# Designing an antibody against the PTEN2A C2 domain

A loop lysine, flanked by a proline and a second lysine, marks this site on the C2 tensin-type domain of the Arabidopsis thaliana phosphatase PTEN2A. The site also includes strands bearing arginines and hydrophobic residues, and an acidic helical patch. All structures and binding outcomes here are computed, not measured.

Target: GRRCMLRGFRLHRCPYWIRPSITISDHNGVLFTTKKHPRTKDLSPEDFWFSAPKKGVMVFALPGEPGLTELAGDFKIQFHDRQGDFYCWLNTTMMENRVILKTSELDGFDKRKLPSPGFMVEVVLADI

Starting antibody Fv: VH: QVQLQESGAGLVKPSETLSLTCGVAGGSMDFVPYSWIRQPPGKGLEWIGEIDDREETYYNPSLKSRVTISVDTSKSQFSLKLSSVTAADTAVYYCARESEEKGQLSGLGYWGQGTLVTVSS VL: DIQMTQSPSILSASVGDRVTITCRASQSIKKELAWYQQKPGKAPTLVIYDASKLHSGVPSRFSGTESGTEFTLTISSLQPDDFATYYCQQYEYDTDTFGQGTKLEIK

HC and LC mark the antibody's heavy and light chains, and unprefixed residues are the target's. Numbering is sequential along each chain. Each candidate mutates the baseline, the best design so far, and is discarded unless it improves on it.

1. HC P33 has no steady contact, and LC Y91 grazes K54. Were the binder to carry HC P33D/LC Y91D, how would it fare? Likely worse than the baseline. LC D91 rests against K54, but neither new aspartate forms a salt bridge, so they may shed water for little return.

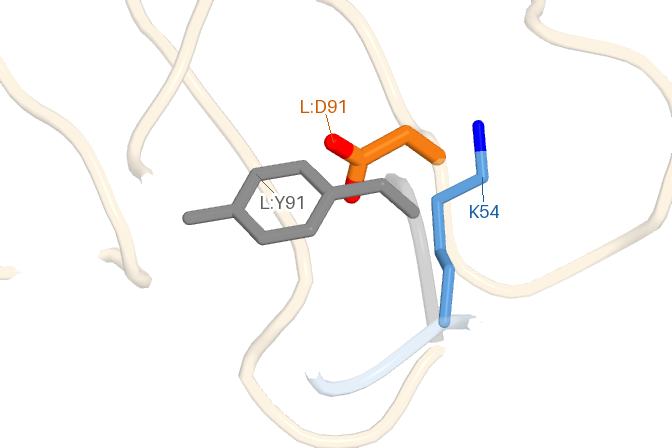
LC Y91D beside K54, with the old side chain gray, the new one orange and target residues blue. Each close-up shows one of several predicted models, with close polar atoms joined by dashes; only those that persist from model to model count as bonds in the text.

2. HC G103 makes a backbone hydrogen bond with S51, while LC Y91 skims K54. Does HC G103R/LC Y91D improve recognition? No, predicted recognition is about the same. HC R103 keeps that bond and pairs with D47, but losses elsewhere, including the HC D52 bridge to R10, may offset this.

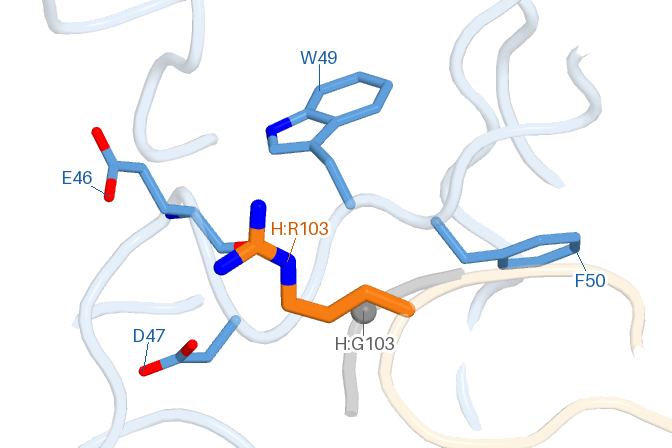
HC G103R with E46, D47, W49 and F50.

3. HC E50 salt-bridges K54, which LC T95 only brushes. Is HC E50Q/LC T95Y affinity-enhancing, affinity-reducing or neutral? Neutral, as modelled. K54 loses its bridges to HC position 50 and LC D96, though new packing by HC Y58 on K54 and HC V32 on F50 perhaps compensates.

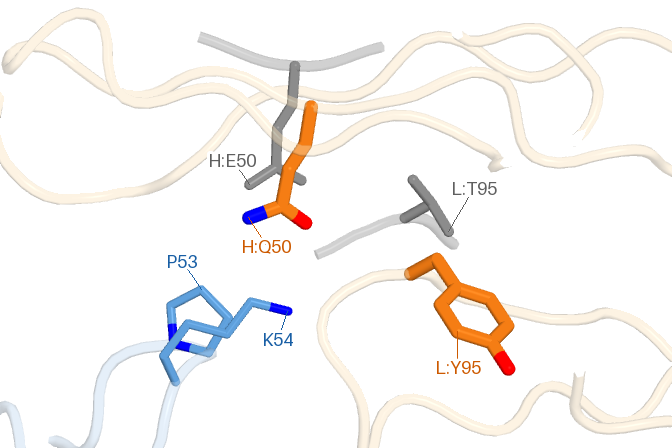
HC E50Q/LC T95Y with P53 and K54.

4. With HC P33 lacking a partner and HC G103 bonded to S51, how would HC P33D/HC G103R fare? Likely on par with the baseline. HC D33 bridges to K55 and HC R103 to D47, yet HC S28 releases R7 and HC D52 its bridge to R10, apparently an even trade.

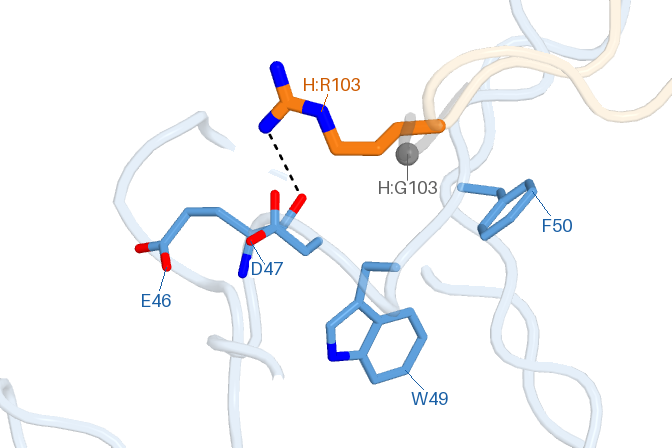
HC G103R near E46, D47, W49 and F50.

5. HC P33 and LC E32 have no steady contacts, and the LC D94 backbone hydrogen-bonds K54. Does HC P33D/LC E32Q/LC D94K improve recognition? Yes, predicted recognition improves, and this becomes the baseline. HC D33 pairs with K55, LC Q32 grazes P53 and LC K94 skims K54. The bridge may help, but candidate 4 has it without a gain, so no single mutation earns the credit.

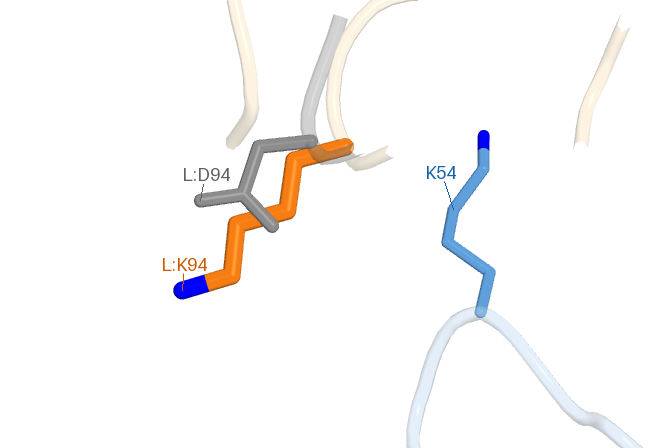
LC D94K beside K54.

6. HC R54 lies against R10 and R98 and bridges to E122. HC L105 contacts F50, S51 and V59, while LC K94 brushes K54. How does HC R54E/HC L105P/LC K94D classify? Strongly affinity-reducing, by prediction. No reliable pose emerges. Proline cannot donate a backbone hydrogen bond and might disrupt pairing with S51, but that is conjecture.

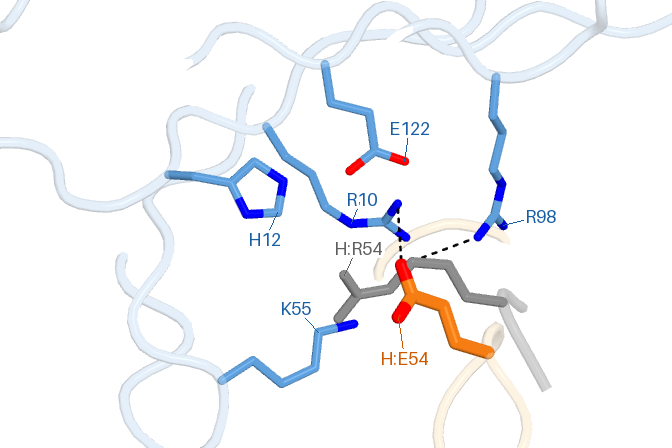
HC R54E with R10, H12, K55, R98 and E122.

7. HC E56 just reaches K55, as LC Q32 does P53. How would a binder carrying HC E56F/LC Q32L fare? Likely far worse than the baseline. LC L32 settles against P53, but HC F56 finds no steady partner. Removing an acid near this basic surface may hurt, though the contacts hardly explain so large a drop.

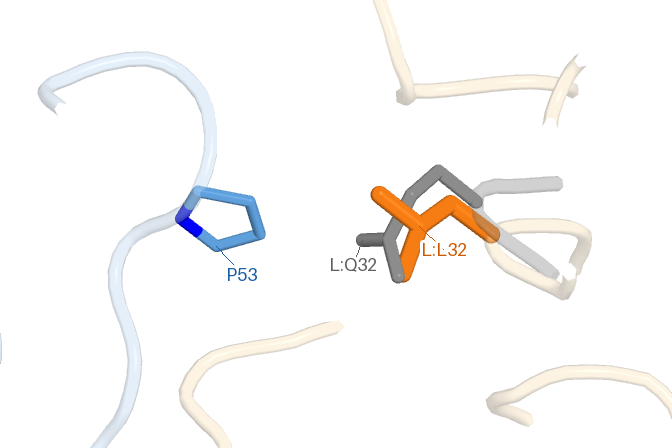
LC Q32L beside P53.

8. HC E50 pairs with K54, and HC Y58 leans on K55. Does HC E50W/HC Y58Q confer better recognition? Yes, in the model, making this the new baseline. HC W50 lies against both lysines, HC D33 gains a bridge to K54, and HC Q58 has no steady contact. The broad indole plausibly suits the lysines' hydrocarbon stems, and the pair prevails despite lost backbone bonds to S51.

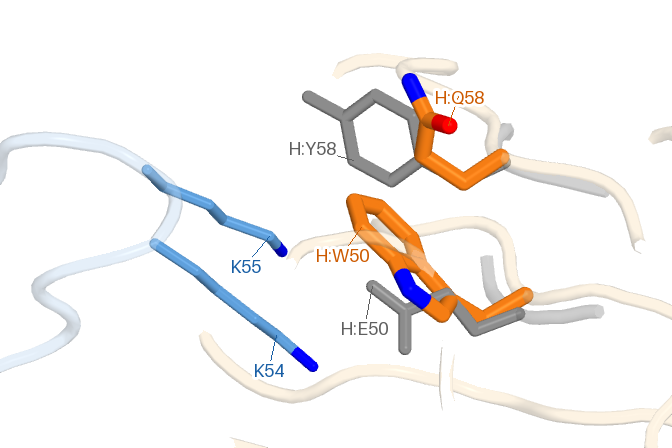
HC E50W/HC Y58Q with K54 and K55.

9. HC S28 hydrogen-bonds R7, HC L105 touches F50 and A52, and LC Y93 grazes K54. Does HC S28W/HC L105W/LC Y93W enhance, reduce or preserve affinity? It reduces predicted affinity. HC W28 meets R7 and A126, HC W105 covers F50, V59 and A61, and the LC W93 backbone bonds K54. However, K54 loses its HC D33 bridge and HC W50 packing, suggesting that the bulk shifts the fit.

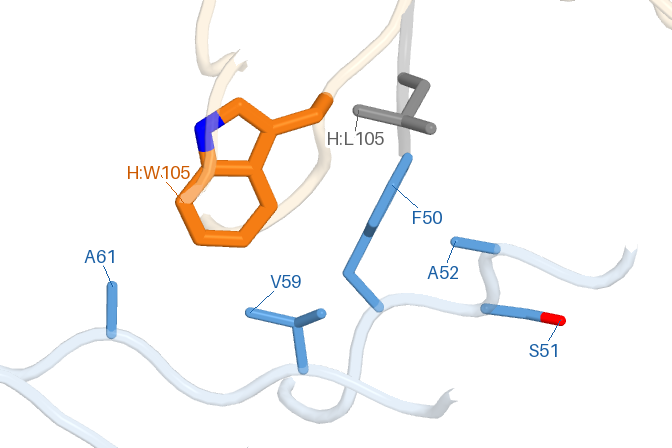
HC L105W with F50, S51, A52, V59 and A61.

10. HC G103 now only skims D47, W49 and F50, and LC Y91 brushes K54. How would HC G103R/LC Y91D fare here? Likely better, and it becomes the baseline. HC R103 contacts E46 and bridges to D47, LC D91 presses against K54, and HC R103 and HC L105 restore backbone bonds to S51. These mutations are neutral in candidate 2, perhaps because that baseline already has the S51 bonds.

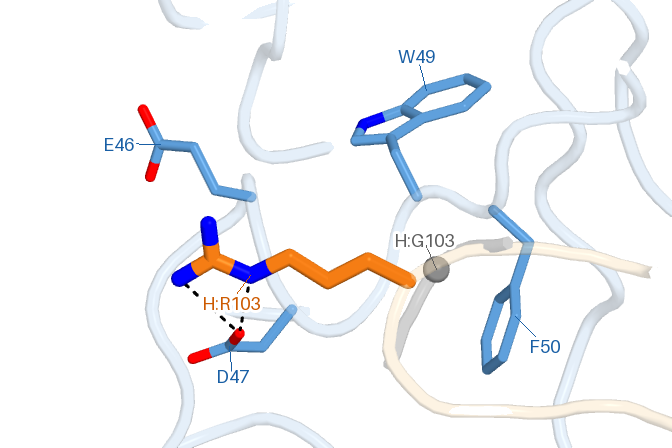
HC G103R with E46, D47, W49 and F50, the old binder overlaid on the new pose.

11. HC F31 nestles among R7, G8, R10, V59, A61 and V124, while HC W50 covers K54 and K55. Does HC F31N/HC W50Y improve recognition? No, predicted recognition worsens sharply. There is no trustworthy pose to inspect. A small polar asparagine probably cannot replace the phenyl ring, although the tyrosine may share the blame.

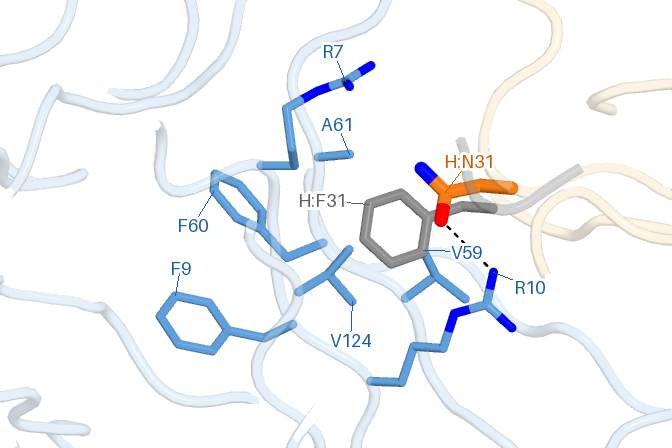
HC F31N with R7, F9, R10, V59, F60, A61 and V124.

12. HC W50 touches both lysines, LC Q32 rests on P53, and LC I29 has no steady contact. Which class fits HC W50E/LC I29V/LC Q32Y? Affinity-reducing, as computed. HC E50 bridges to K54 as HC D33 loses that bridge, LC Y32 only grazes P53, and LC V29 remains uninvolved. Packing seems to be surrendered merely to exchange one acid for another.

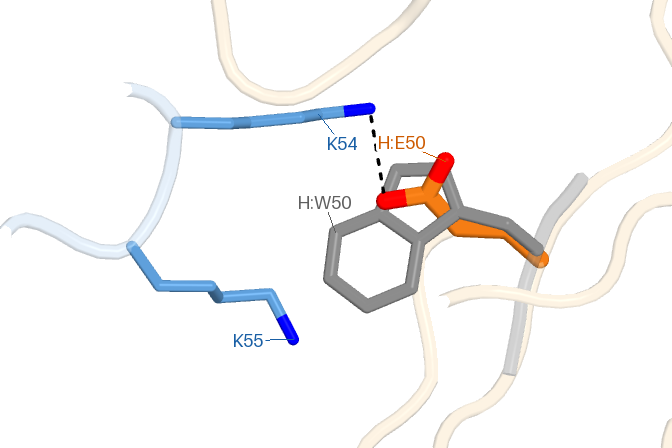
HC W50E with K54 and K55.

13. HC F31 occupies the patch around V59, A61 and V124, and HC R54 contacts R10, R98 and E122. How would HC F31S/HC R54D fare? Likely far worse than the baseline. HC S31 hydrogen-bonds R10 and HC D54 bridges to R10 and R98, but these polar links apparently cannot replace the ring's packing and the bridges lost.

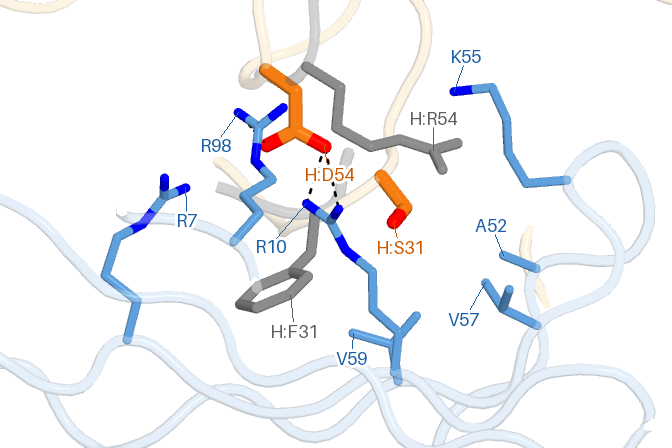
HC F31S/HC R54D with R7, R10, V59, R98 and nearby residues.

14. HC R54 bridges to E122 amid the like charges of R10, K55 and R98, while HC E101 brushes F50. Does HC R54E/HC E101D improve recognition? No, it is predicted to worsen. HC E54 pairs with R7, R10 and R98, and HC D101 has no steady contact. Bridges from HC D53 to R10 and HC R103 to D47 disappear, so better local charge matching may cost more elsewhere.

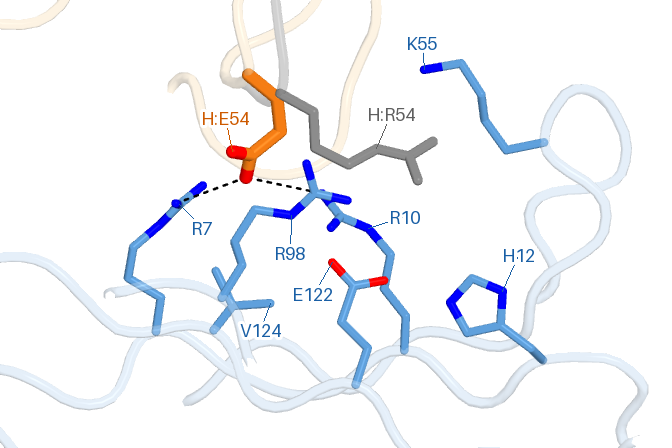
HC R54E with R7, R10, R98, E122 and nearby residues.

15. HC E100 lies against F50, and LC Q32 against P53. How does HC E100L/LC Q32L classify? Slightly affinity-reducing, by prediction. HC L100 still meets F50, whereas LC L32 only skims P53, so the extra hydrophobicity seems to buy no extra packing.

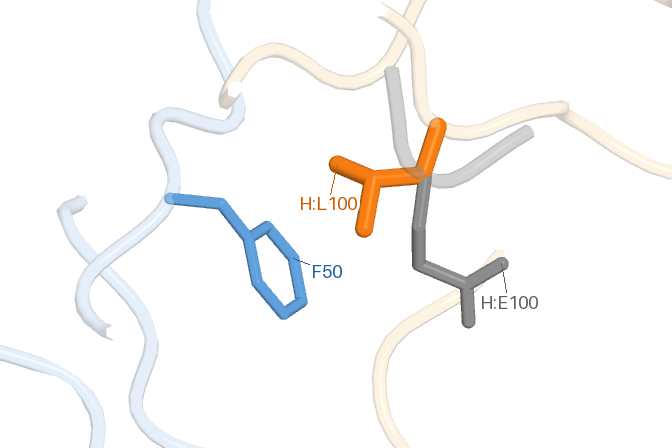
HC E100L beside F50.

16. HC R54 pairs with E122, HC R103 pairs with D47, and LC K94 grazes K54. Were the binder to carry HC R54E/HC R103Q/LC K94E, how would it fare? Likely far worse. HC E54 bridges to R10 and R98 but sits near E122, HC Q103 touches D47 without a salt bridge, and LC E94 has no steady partner. The site's acids probably disfavor this shift toward negative charge.

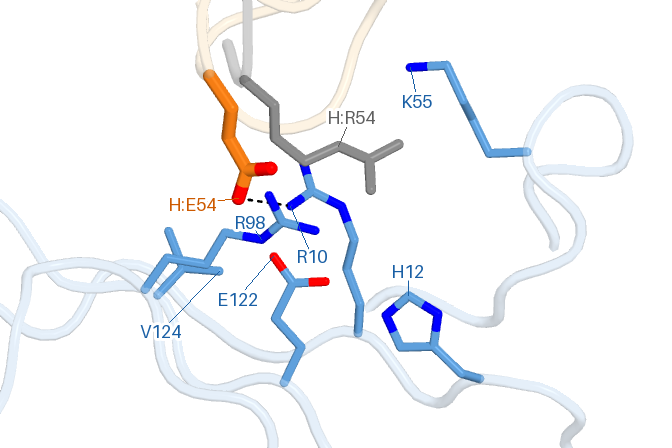
HC R54E with R10, K55, R98, E122 and nearby residues.

The best design overall is candidate 10, predicted to bind far better than the start, with a confidently modelled interface. It carries HC P33D/E50W/Y58Q/G103R and LC E32Q/Y91D/D94K.

Final antibody Fv: VH: QVQLQESGAGLVKPSETLSLTCGVAGGSMDFVDYSWIRQPPGKGLEWIGWIDDREETQYNPSLKSRVTISVDTSKSQFSLKLSSVTAADTAVYYCARESEEKRQLSGLGYWGQGTLVTVSS VL: DIQMTQSPSILSASVGDRVTITCRASQSIKKQLAWYQQKPGKAPTLVIYDASKLHSGVPSRFSGTESGTEFTLTISSLQPDDFATYYCQQDEYKTDTFGQGTKLEIK

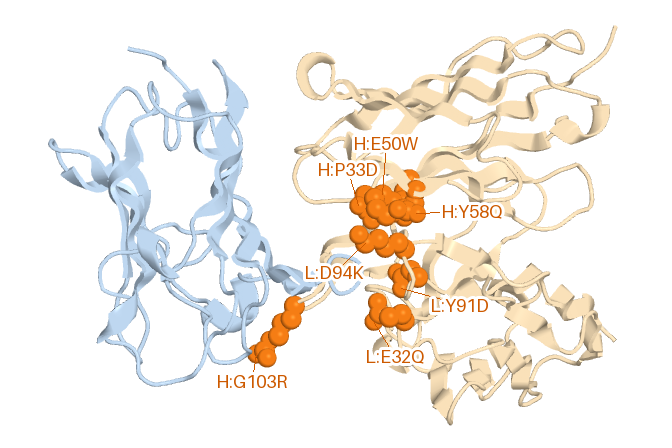
The final complex, with the target pale blue, the binder pale orange and side chains that differ from the start as orange spheres.

What does this target want from a binder? The predictions favor an aromatic ring at HC 31 over V59, A61 and V124, and tryptophan at HC 50 against K54 and K55, surrounded by acids at HC 33, HC 52, LC 91 and LC 96. They favor arginine at HC 103 for D47 and leucine at HC 105 for F50, with both backbones bonded to S51. HC D30 and HC D53 supply acids for R7 and R10.

The predictions disfavor designs with small polar residues at HC 31, proline or tryptophan at HC 105, or an acid at HC 54, however inviting the nearby arginines look. Because every candidate combines mutations, these preferences are inferences, and a change that is neutral on one baseline can help on another.